# Designing an antibody Fv against a Tannerella HicB family protein

The target is a HicB family protein from Tannerella: MTQIEIILERSKDFWWAYSTNVEGINGGGETEEAARREVLQCIELQKELGNLSAHETYKPVFHYAAVELCAY

The starting Fv, with heavy (HC) and light (LC) chains each numbered sequentially: VH: QITLKESGPTLVKPTQTLTLTCTFSGFSLSRLRVLISWIRQPPGKALEWLALIFGMLKIANNPSLKSRLTVTKDTSKNQVVLTMTNMDPVDTATYYCAREGFYSPPLYWGQGTLVTVSS VL: DIQMTQSPSSLSTSVGDRVTITCRASQGIDDDLAWYQQKPGKAPKLLIYEASKLQSGVASRFSGSGSGTDFTFTISSLQPEDVATYFCQQYYSPYLTFGQGTKLEIK

This is the structural model for those sequences.
Amino acid sequence: MTQIEIILERSKDFWWAYSTNVEGINGGGETEEAARREVLQCIELQKELGNLSAHETYKPVFHYAAVELCAY
Amino acid sequence: QITLKESGPTLVKPTQTLTLTCTFSGFSLSRLRVLISWIRQPPGKALEWLALIFGMLKIANNPSLKSRLTVTKDTSKNQVVLTMTNMDPVDTATYYCAREGFYSPPLYWGQGTLVTVSS
Amino acid sequence: DIQMTQSPSSLSTSVGDRVTITCRASQGIDDDLAWYQQKPGKAPKLLIYEASKLQSGVASRFSGSGSGTDFTFTISSLQPEDVATYFCQQYYSPYLTFGQGTKLEIK
């Protein structure tokens, strides 16, 4: 099982999602759930395109960005 | 050190497809949290944001532009490509590519390229 | 869709004068507002971000204020090189929108 590390980062009315260890895995949306869903769809698309192995199980691991520390 | 430059045709006939290339240096598209936008400005008019690309995520302006726009990238060439179908004289504008961030407005802009749509 | 309304559309004034330009957002955008200067044939240059923060390398005579929906851009003492068009732009959402611009001229 291969882990895909994903950062969720909020910017006001928008959520960004991006992988730190697998290039090209990104997502976004106006809600956190939309961003999560789009990243999961991105992983499936990459498997369909052959950029990720269709025979391997990938575990998405989500983390929230610590970017709010810069606001203080 | 960071630069962006638009290239492509300057004259396009109505109904043709426009293809513009943004070539950049001083950074890589593989960097996290880098967004590239396409923005246009009709002569004497306001700037209009067209689309952005963030990895595989693509966001475009309103539905009519979304149906006509394709944004792609070539990381090995440091390029982002805008394709816009069914060009019309109202699409005559200077086209810019620009780099922005999640919490910041476009800071680095290309010099722009004027595209005239005329018979 | 966040609409940005800018006023005035043009302004003619003298060197040394104080210049004030306003921008109104159709909804609250906190302080996620930028001001740009654009000279003919050139790309926009970022002057102000976060409504009031001066971009690095920008002259101190430029300033911005406001939050929510109403924003003001000020040139404290107009210089000849400040002849340009000025735009506000919101980045509260990734769907960027720009003001119509204010053309600034010297009498």

All structures and binding changes here are computed predictions, not laboratory measurements.

## The CDR loops and the target's strands

Round 1 changes S to M at HC position 30 and Y to S at LC position 92, and the predicted binding is comparable to the starting design's. Originally, HC S30 rests against target E23, and LC Y92 against target K12 and D13. The variant cannot be placed reliably, so we cannot say what replaces those contacts. Neither edit is kept.

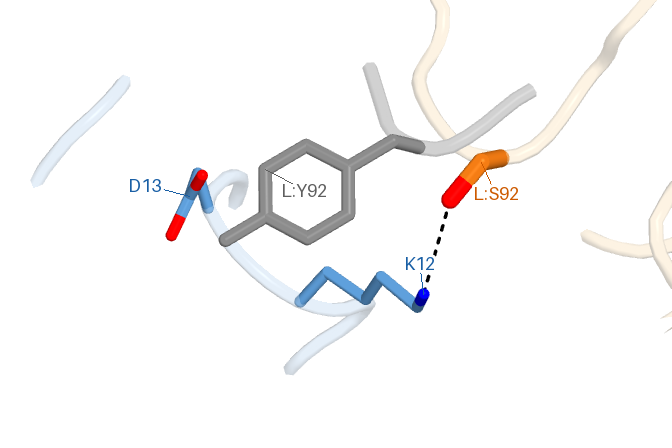
Y to S at LC position 92 beside target K12 and D13, with the old side chain gray, the new one orange and target residues blue. Each close-up shows one of several predicted models, with close polar atoms joined by dashes; only those that persist from model to model count as bonds in the text.

In round 2, F to L at HC position 54 weakens the predicted affinity. The phenylalanine lies against target W16, Y18 and N26. Leucine is still hydrophobic but lacks the broad, flat face that probably suits these aromatic neighbours, although there is no dependable pose to confirm it. The phenylalanine stays.

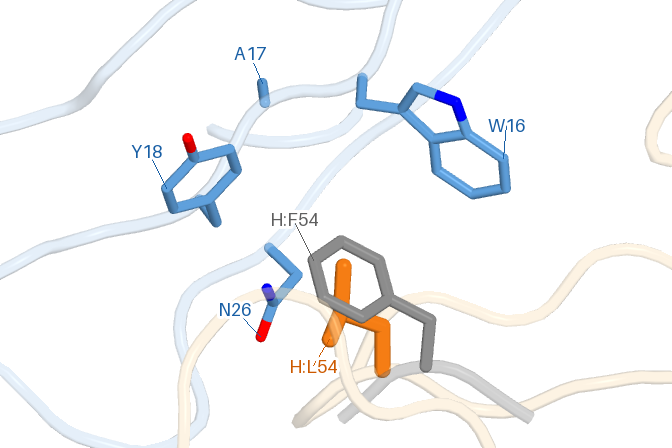
F to L at HC position 54, with target W16, A17, Y18 and N26.

Carrying Y to P at HC position 103, the round 3 binder is expected to attach less firmly. The tyrosine hydrogen bonds to target E9 and the R10 backbone, and packs against E9 and S11. The variant's placement is uncertain, but proline has no hydrogen bond donor and restricts the loop's backbone, and either could be costly. The edit is dropped.

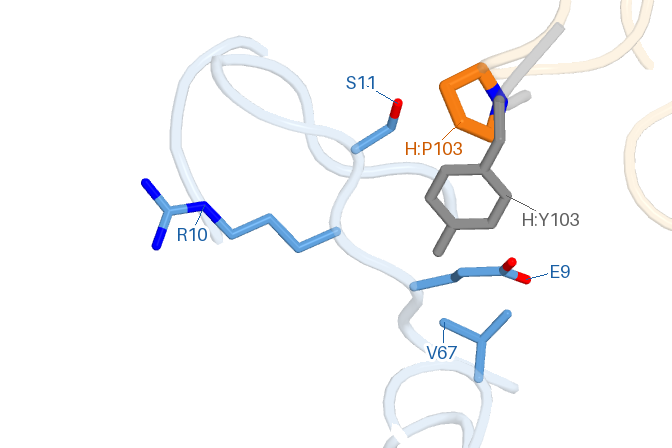
Y to P at HC position 103, laid onto the earlier pose beside target E9, R10, S11 and V67.

Were the binder to take on L to D at HC position 35, as in round 4, the predicted result would be a loss of binding. The leucine touches target W16. No reliable pose emerges for aspartate, but burying a carboxylate against an indole face would plausibly cost hydration for little return. The starting design remains the best design so far.

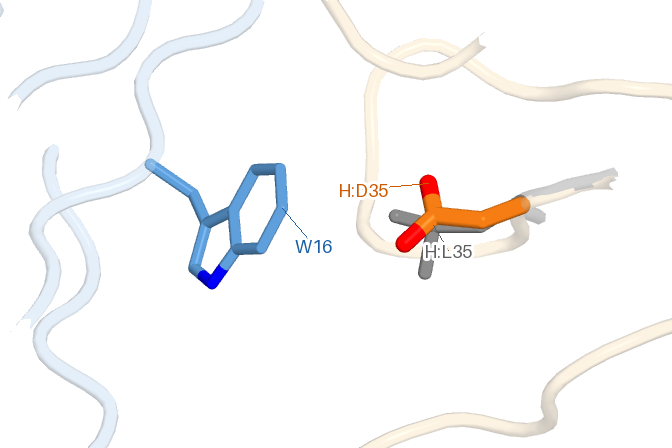
L to D at HC position 35, laid onto the earlier pose beside target W16.

## CDR-H2 and the target's K12 loop

Round 5 pairs K to F at HC position 58 with D to P at LC position 32, and the computed verdict on binding is strongly favorable. Where the lysine had no lasting contact, HC F58 covers target F14, W16, G27 and G28. Glycines leave a strand's backbone exposed, offering a flat surface for a ring. LC P32, meanwhile, gives up the aspartate's salt bridge to target K12.

The pose also shifts. HC L52 reaches target W16, while HC L57 leaves W16 and takes over target C42 and Q46 from HC M56. The new aromatic packing is an attractive explanation, but the proline may help by allowing this rearrangement. Both edits go into the best design so far.

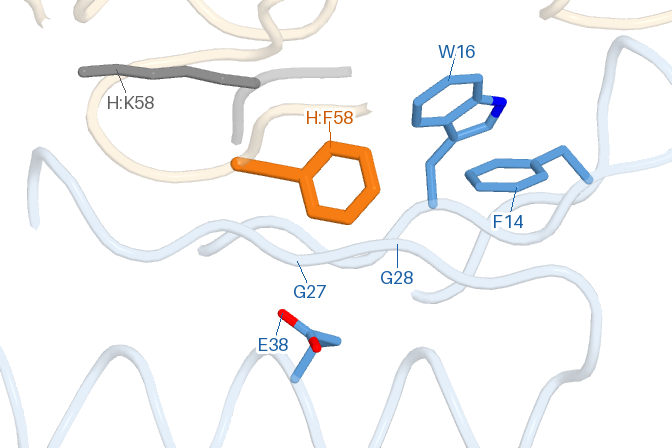
K to F at HC position 58, with target F14, W16, G27, G28 and E38.

In round 6, F to Q at HC position 54 with L to G at HC position 57 sharply lowers predicted binding. HC F54 had been covering target W16, Y18, N26 and G27, and HC L57 the helix residues C42, L45 and Q46. Losing hydrophobic surface at both patches is the likely cause, though the variant has no trustworthy pose and the effects cannot be separated. Both edits are discarded.

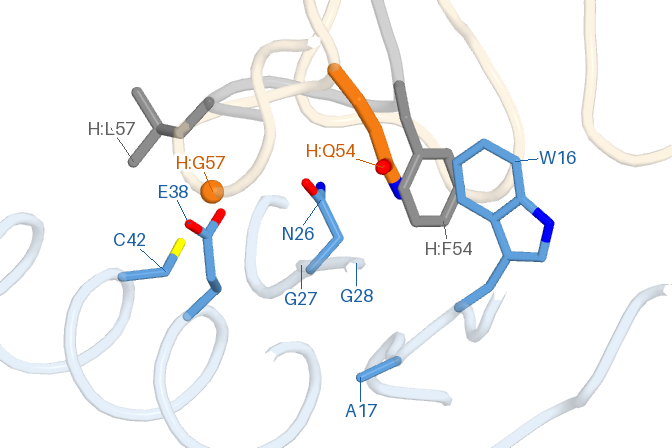
F to Q at HC position 54 and L to G at HC position 57, with target residues including W16, N26, G27 and C42.

With S to R at HC position 104, round 7 gives a far weaker predicted binder than the best design so far. The serine's backbone hydrogen bonds to target K12, which is also held by a salt bridge from HC E100 and by the HC G101 backbone. Arginine lies against target C70 and Y72 instead, and that whole network disappears, as does the HC M56 backbone bond to target N26. Target K12 now meets LC D30, P32 and Y92, apparently a poor exchange. The serine is retained.

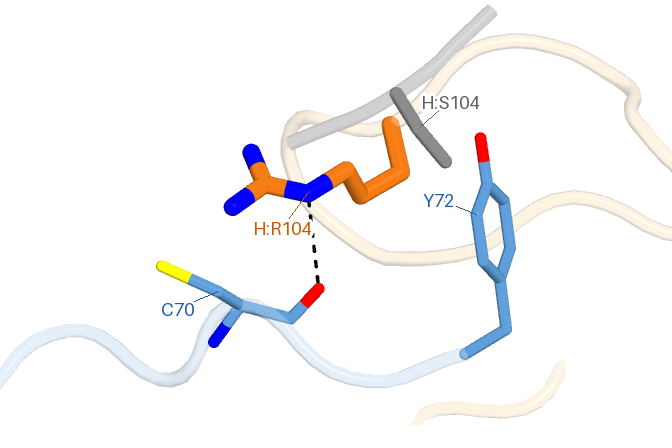
S to R at HC position 104, with target C70 and Y72.

Round 8, S to Y at LC position 93, greatly weakens the modelled affinity. The serine only grazes target K12, and the tyrosine only grazes D13, so the local contacts explain little. However, target K12 again loses HC E100, G101 and S104 while picking up LC Y92. The extra bulk may disturb how that lysine sits in CDR-H3, and the edit is left behind.

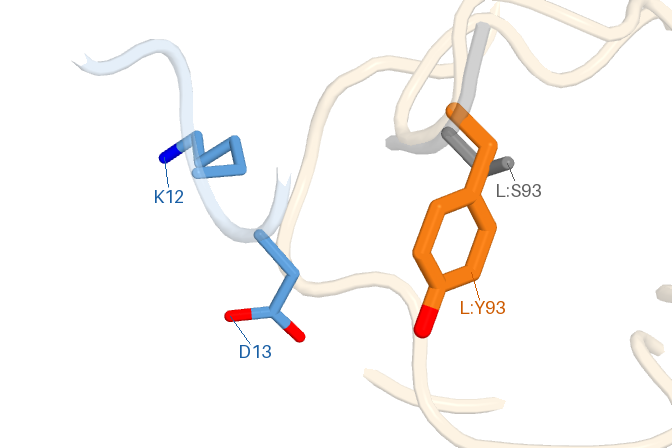
S to Y at LC position 93, with target K12 and D13.

Carrying L to I at HC position 57 and S to V at LC position 93, the round 9 binder is predicted to attach much less firmly. Isoleucine loses the leucine's hold on target C42, L45 and Q46, and neighbouring HC F58 slips off target G27. The valine merely brushes target D13 where serine brushed K12. Both new side chains branch close to the backbone, which could be awkward at either site. Neither is kept.

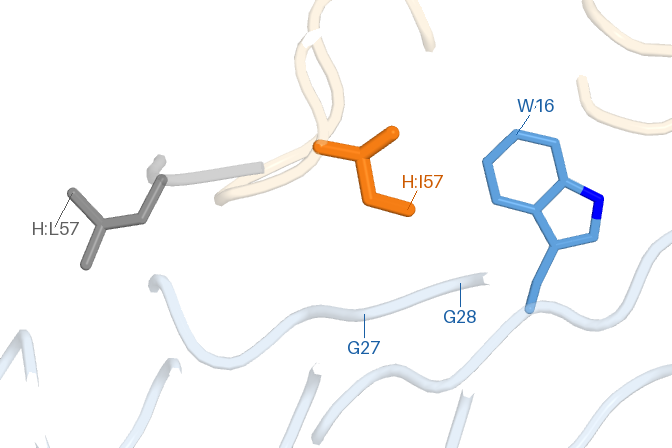
L to I at HC position 57, with the old binder laid onto the new pose near target W16, G27 and G28.

Round 10 takes on F to N at HC position 58 and G to D at HC position 101, and the result is a computed loss of binding. Asparagine keeps none of the ring's packing on target F14, W16, G27 and G28. Aspartate, despite its complementary charge, trades the glycine's backbone bond to target K12 for a glancing contact. HC I59 gains target W16, but HC L57 loses Q46. Either edit could be responsible, and both are dropped.

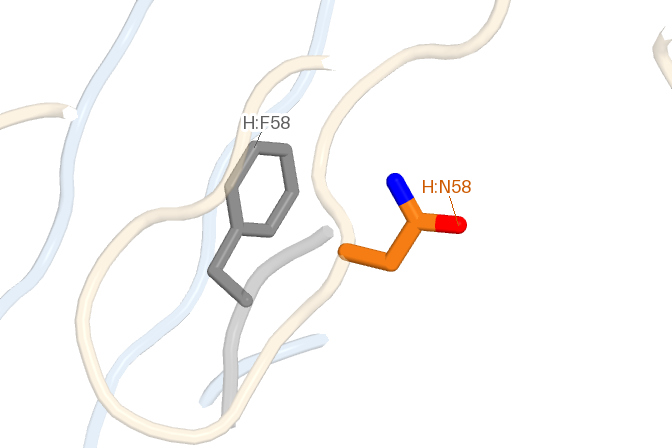
F to N at HC position 58, with the old binder laid onto the new pose.

## Around target F14, W16 and Y18

Round 11 revisits F to L at HC position 54, now in the round 5 design, and the predicted verdict is strongly unfavorable. The ring had been contacting target W16, Y18, N26 and G27, and the leucine variant again has no reliable placement. A loss in both backgrounds suggests that hydrophobicity alone is not enough here. HC F54 stays.

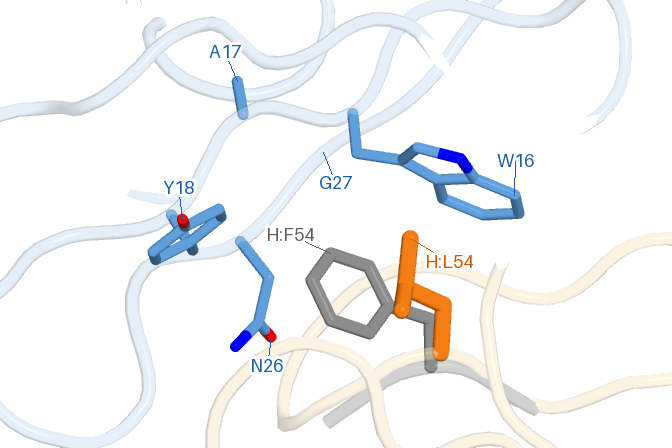
F to L at HC position 54, laid onto the earlier pose with target W16, A17, Y18, N26 and G27.

In round 12, A to L at HC position 60 raises predicted binding. Alanine made no consistent contact, whereas leucine reaches target F14, and HC F58 adds packing on target N26. The longer side chain probably extends the hydrophobic patch around F14. This edit comes alone, so it earns the credit, and it joins the best design so far.

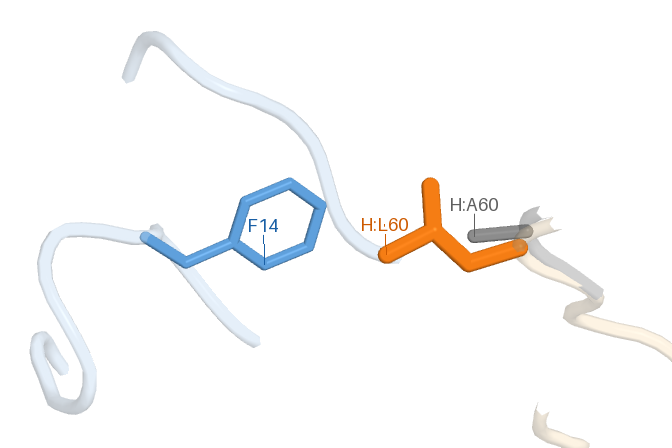
A to L at HC position 60, with target F14.

Round 13 combines Y to F at LC position 49 with S to P at LC position 93, giving a much weaker predicted binder. The framework edit removes a faint contact with target Y72. The proline packs against target S11 and K12, more than serine did, and K12 also gains HC Y103, LC Y92 and a salt bridge to LC D30. Yet K12 loses HC E100 and G101, and HC F58 loses target N26. The resemblance to round 8 points toward the proline without proving it. Neither edit goes forward.

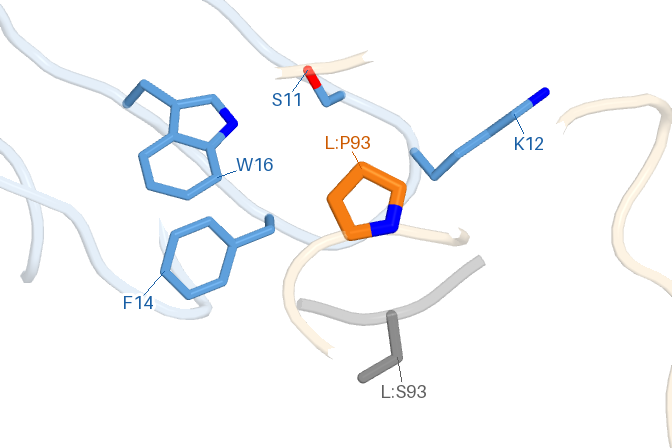
S to P at LC position 93, with target S11, K12, F14 and W16.

Round 14 tries F to Q at HC position 54 alone, which weakens the expected affinity. Glutamine keeps contact with target W16 and N26 and adds a hydrogen bond to the A17 backbone, but no longer packs against Y18. The polar bond apparently cannot repay the missing ring, consistent with the leucine results. Phenylalanine is retained.

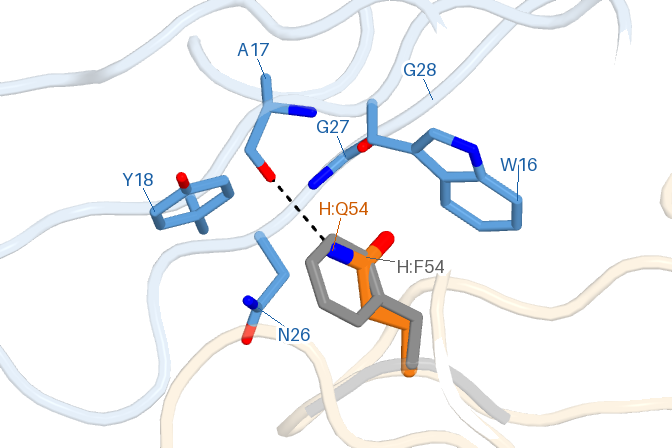
F to Q at HC position 54, with target W16, A17, Y18, N26, G27 and G28.

Carrying L to P at HC position 32 and M to A at HC position 56, the round 15 binder is predicted to attach more firmly. HC P32 still touches target Y18, and HC A56 keeps both the packing on target G24 and the backbone bond to N26. These unchanged contacts do not explain the gain. A stiffer loop or one less flexible side chain to immobilize might contribute. Both edits enter the best design so far.

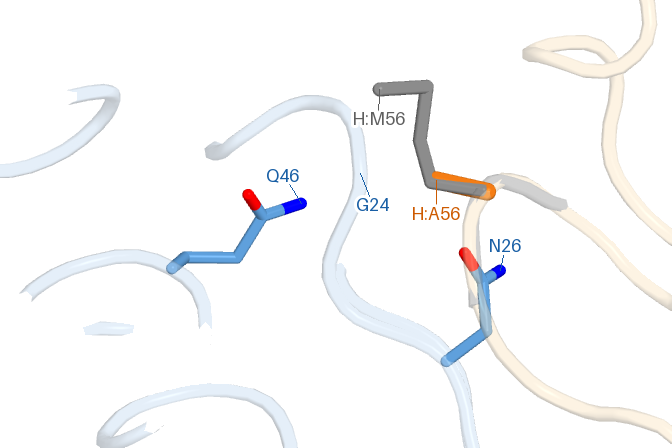
M to A at HC position 56, with target G24, N26 and Q46.

## CDR-H3 and the other loops

Were the binder to adopt round 16's F to L at HC position 102 and Y to E at LC position 91, modelled binding would fall. The leucine keeps target E9, W16 and the backbone bond to S11, but loses Y18. The glutamate replaces tyrosine's packing on target K12 with a salt bridge. Elsewhere, HC R33 stops packing against target E9, and hydrogen bonds vanish from HC A56 to target N26 and from LC Y95 to target E30. The new charge pair seems insufficient compensation, and both edits are set aside.

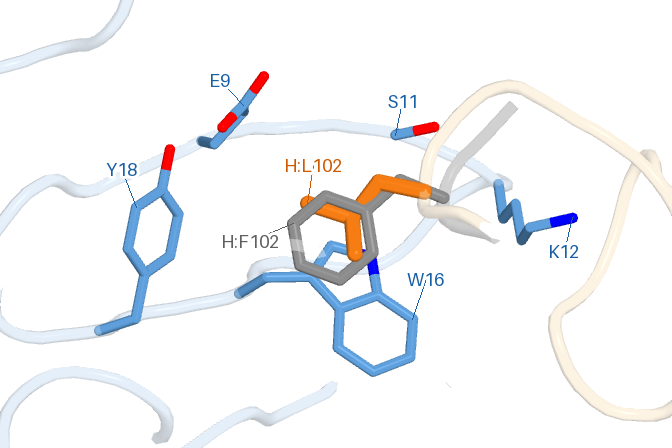
F to L at HC position 102, with target E9, S11, K12, W16 and Y18.

For round 17, F to K at HC position 58 with P to V at HC position 106, the computed verdict is strongly unfavorable. HC F58 had been spanning target F14, W16, N26, G27, G28 and E38, while HC P106 only skimmed Y72. The variant's pose is uncertain. Losing the ring is the obvious suspect, but replacing proline could also loosen CDR-H3. Neither edit is kept.

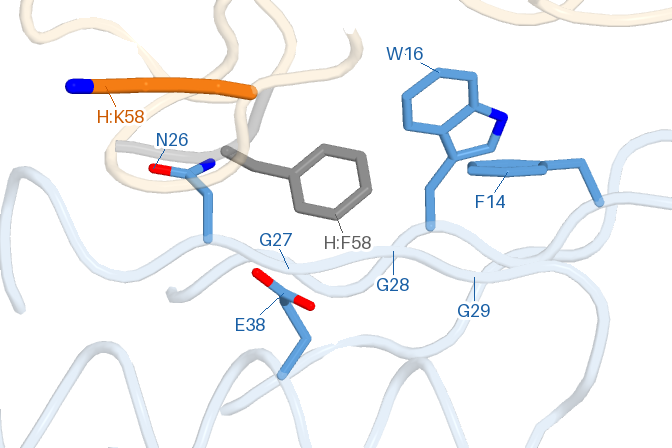
F to K at HC position 58, with target F14, W16, N26, G27, G28, G29 and E38.

## The whole interface

The overall best is the round 15 design, predicted to bind far better than the start, with HC P32, A56, F58 and L60 and LC P32: VH: QITLKESGPTLVKPTQTLTLTCTFSGFSLSRPRVLISWIRQPPGKALEWLALIFGALFILNNPSLKSRLTVTKDTSKNQVVLTMTNMDPVDTATYYCAREGFYSPPLYWGQGTLVTVSS VL: DIQMTQSPSSLSTSVGDRVTITCRASQGIDDPLAWYQQKPGKAPKLLIYEASKLQSGVASRFSGSGSGTDFTFTISSLQPEDVATYFCQQYYSPYLTFGQGTKLEIK

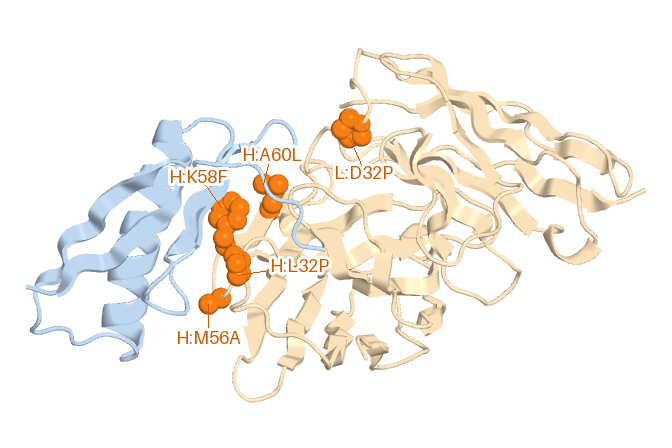
The final complex, with the target pale blue, the binder pale orange and side chains that differ from the start as orange spheres.

The predictions favor a binder that covers the target's F14, W16 and Y18 and the adjoining glycine-rich strand with rings and leucines. The case for an aromatic is clearest at HC 54. Phenylalanines at HC 58 and 102 also look valuable, though their evidence comes from paired edits. Leucine suits HC 35 against target W16, HC 60 against F14, and probably HC 57 against the helix. At HC 56, alanine is enough to preserve the contacts.

On the polar side, the predictions favor HC Y103 bonding to target E9, and target K12 held by HC E100 and the backbones of HC G101 and S104, with a small serine nearby at LC 93. They disfavor removing the central rings, placing an acid at HC 35, and adding bulk at HC 104 or LC 93. Variants that draw target K12 away from those CDR-H3 partners fare poorly, even when they gain a salt bridge to the light chain.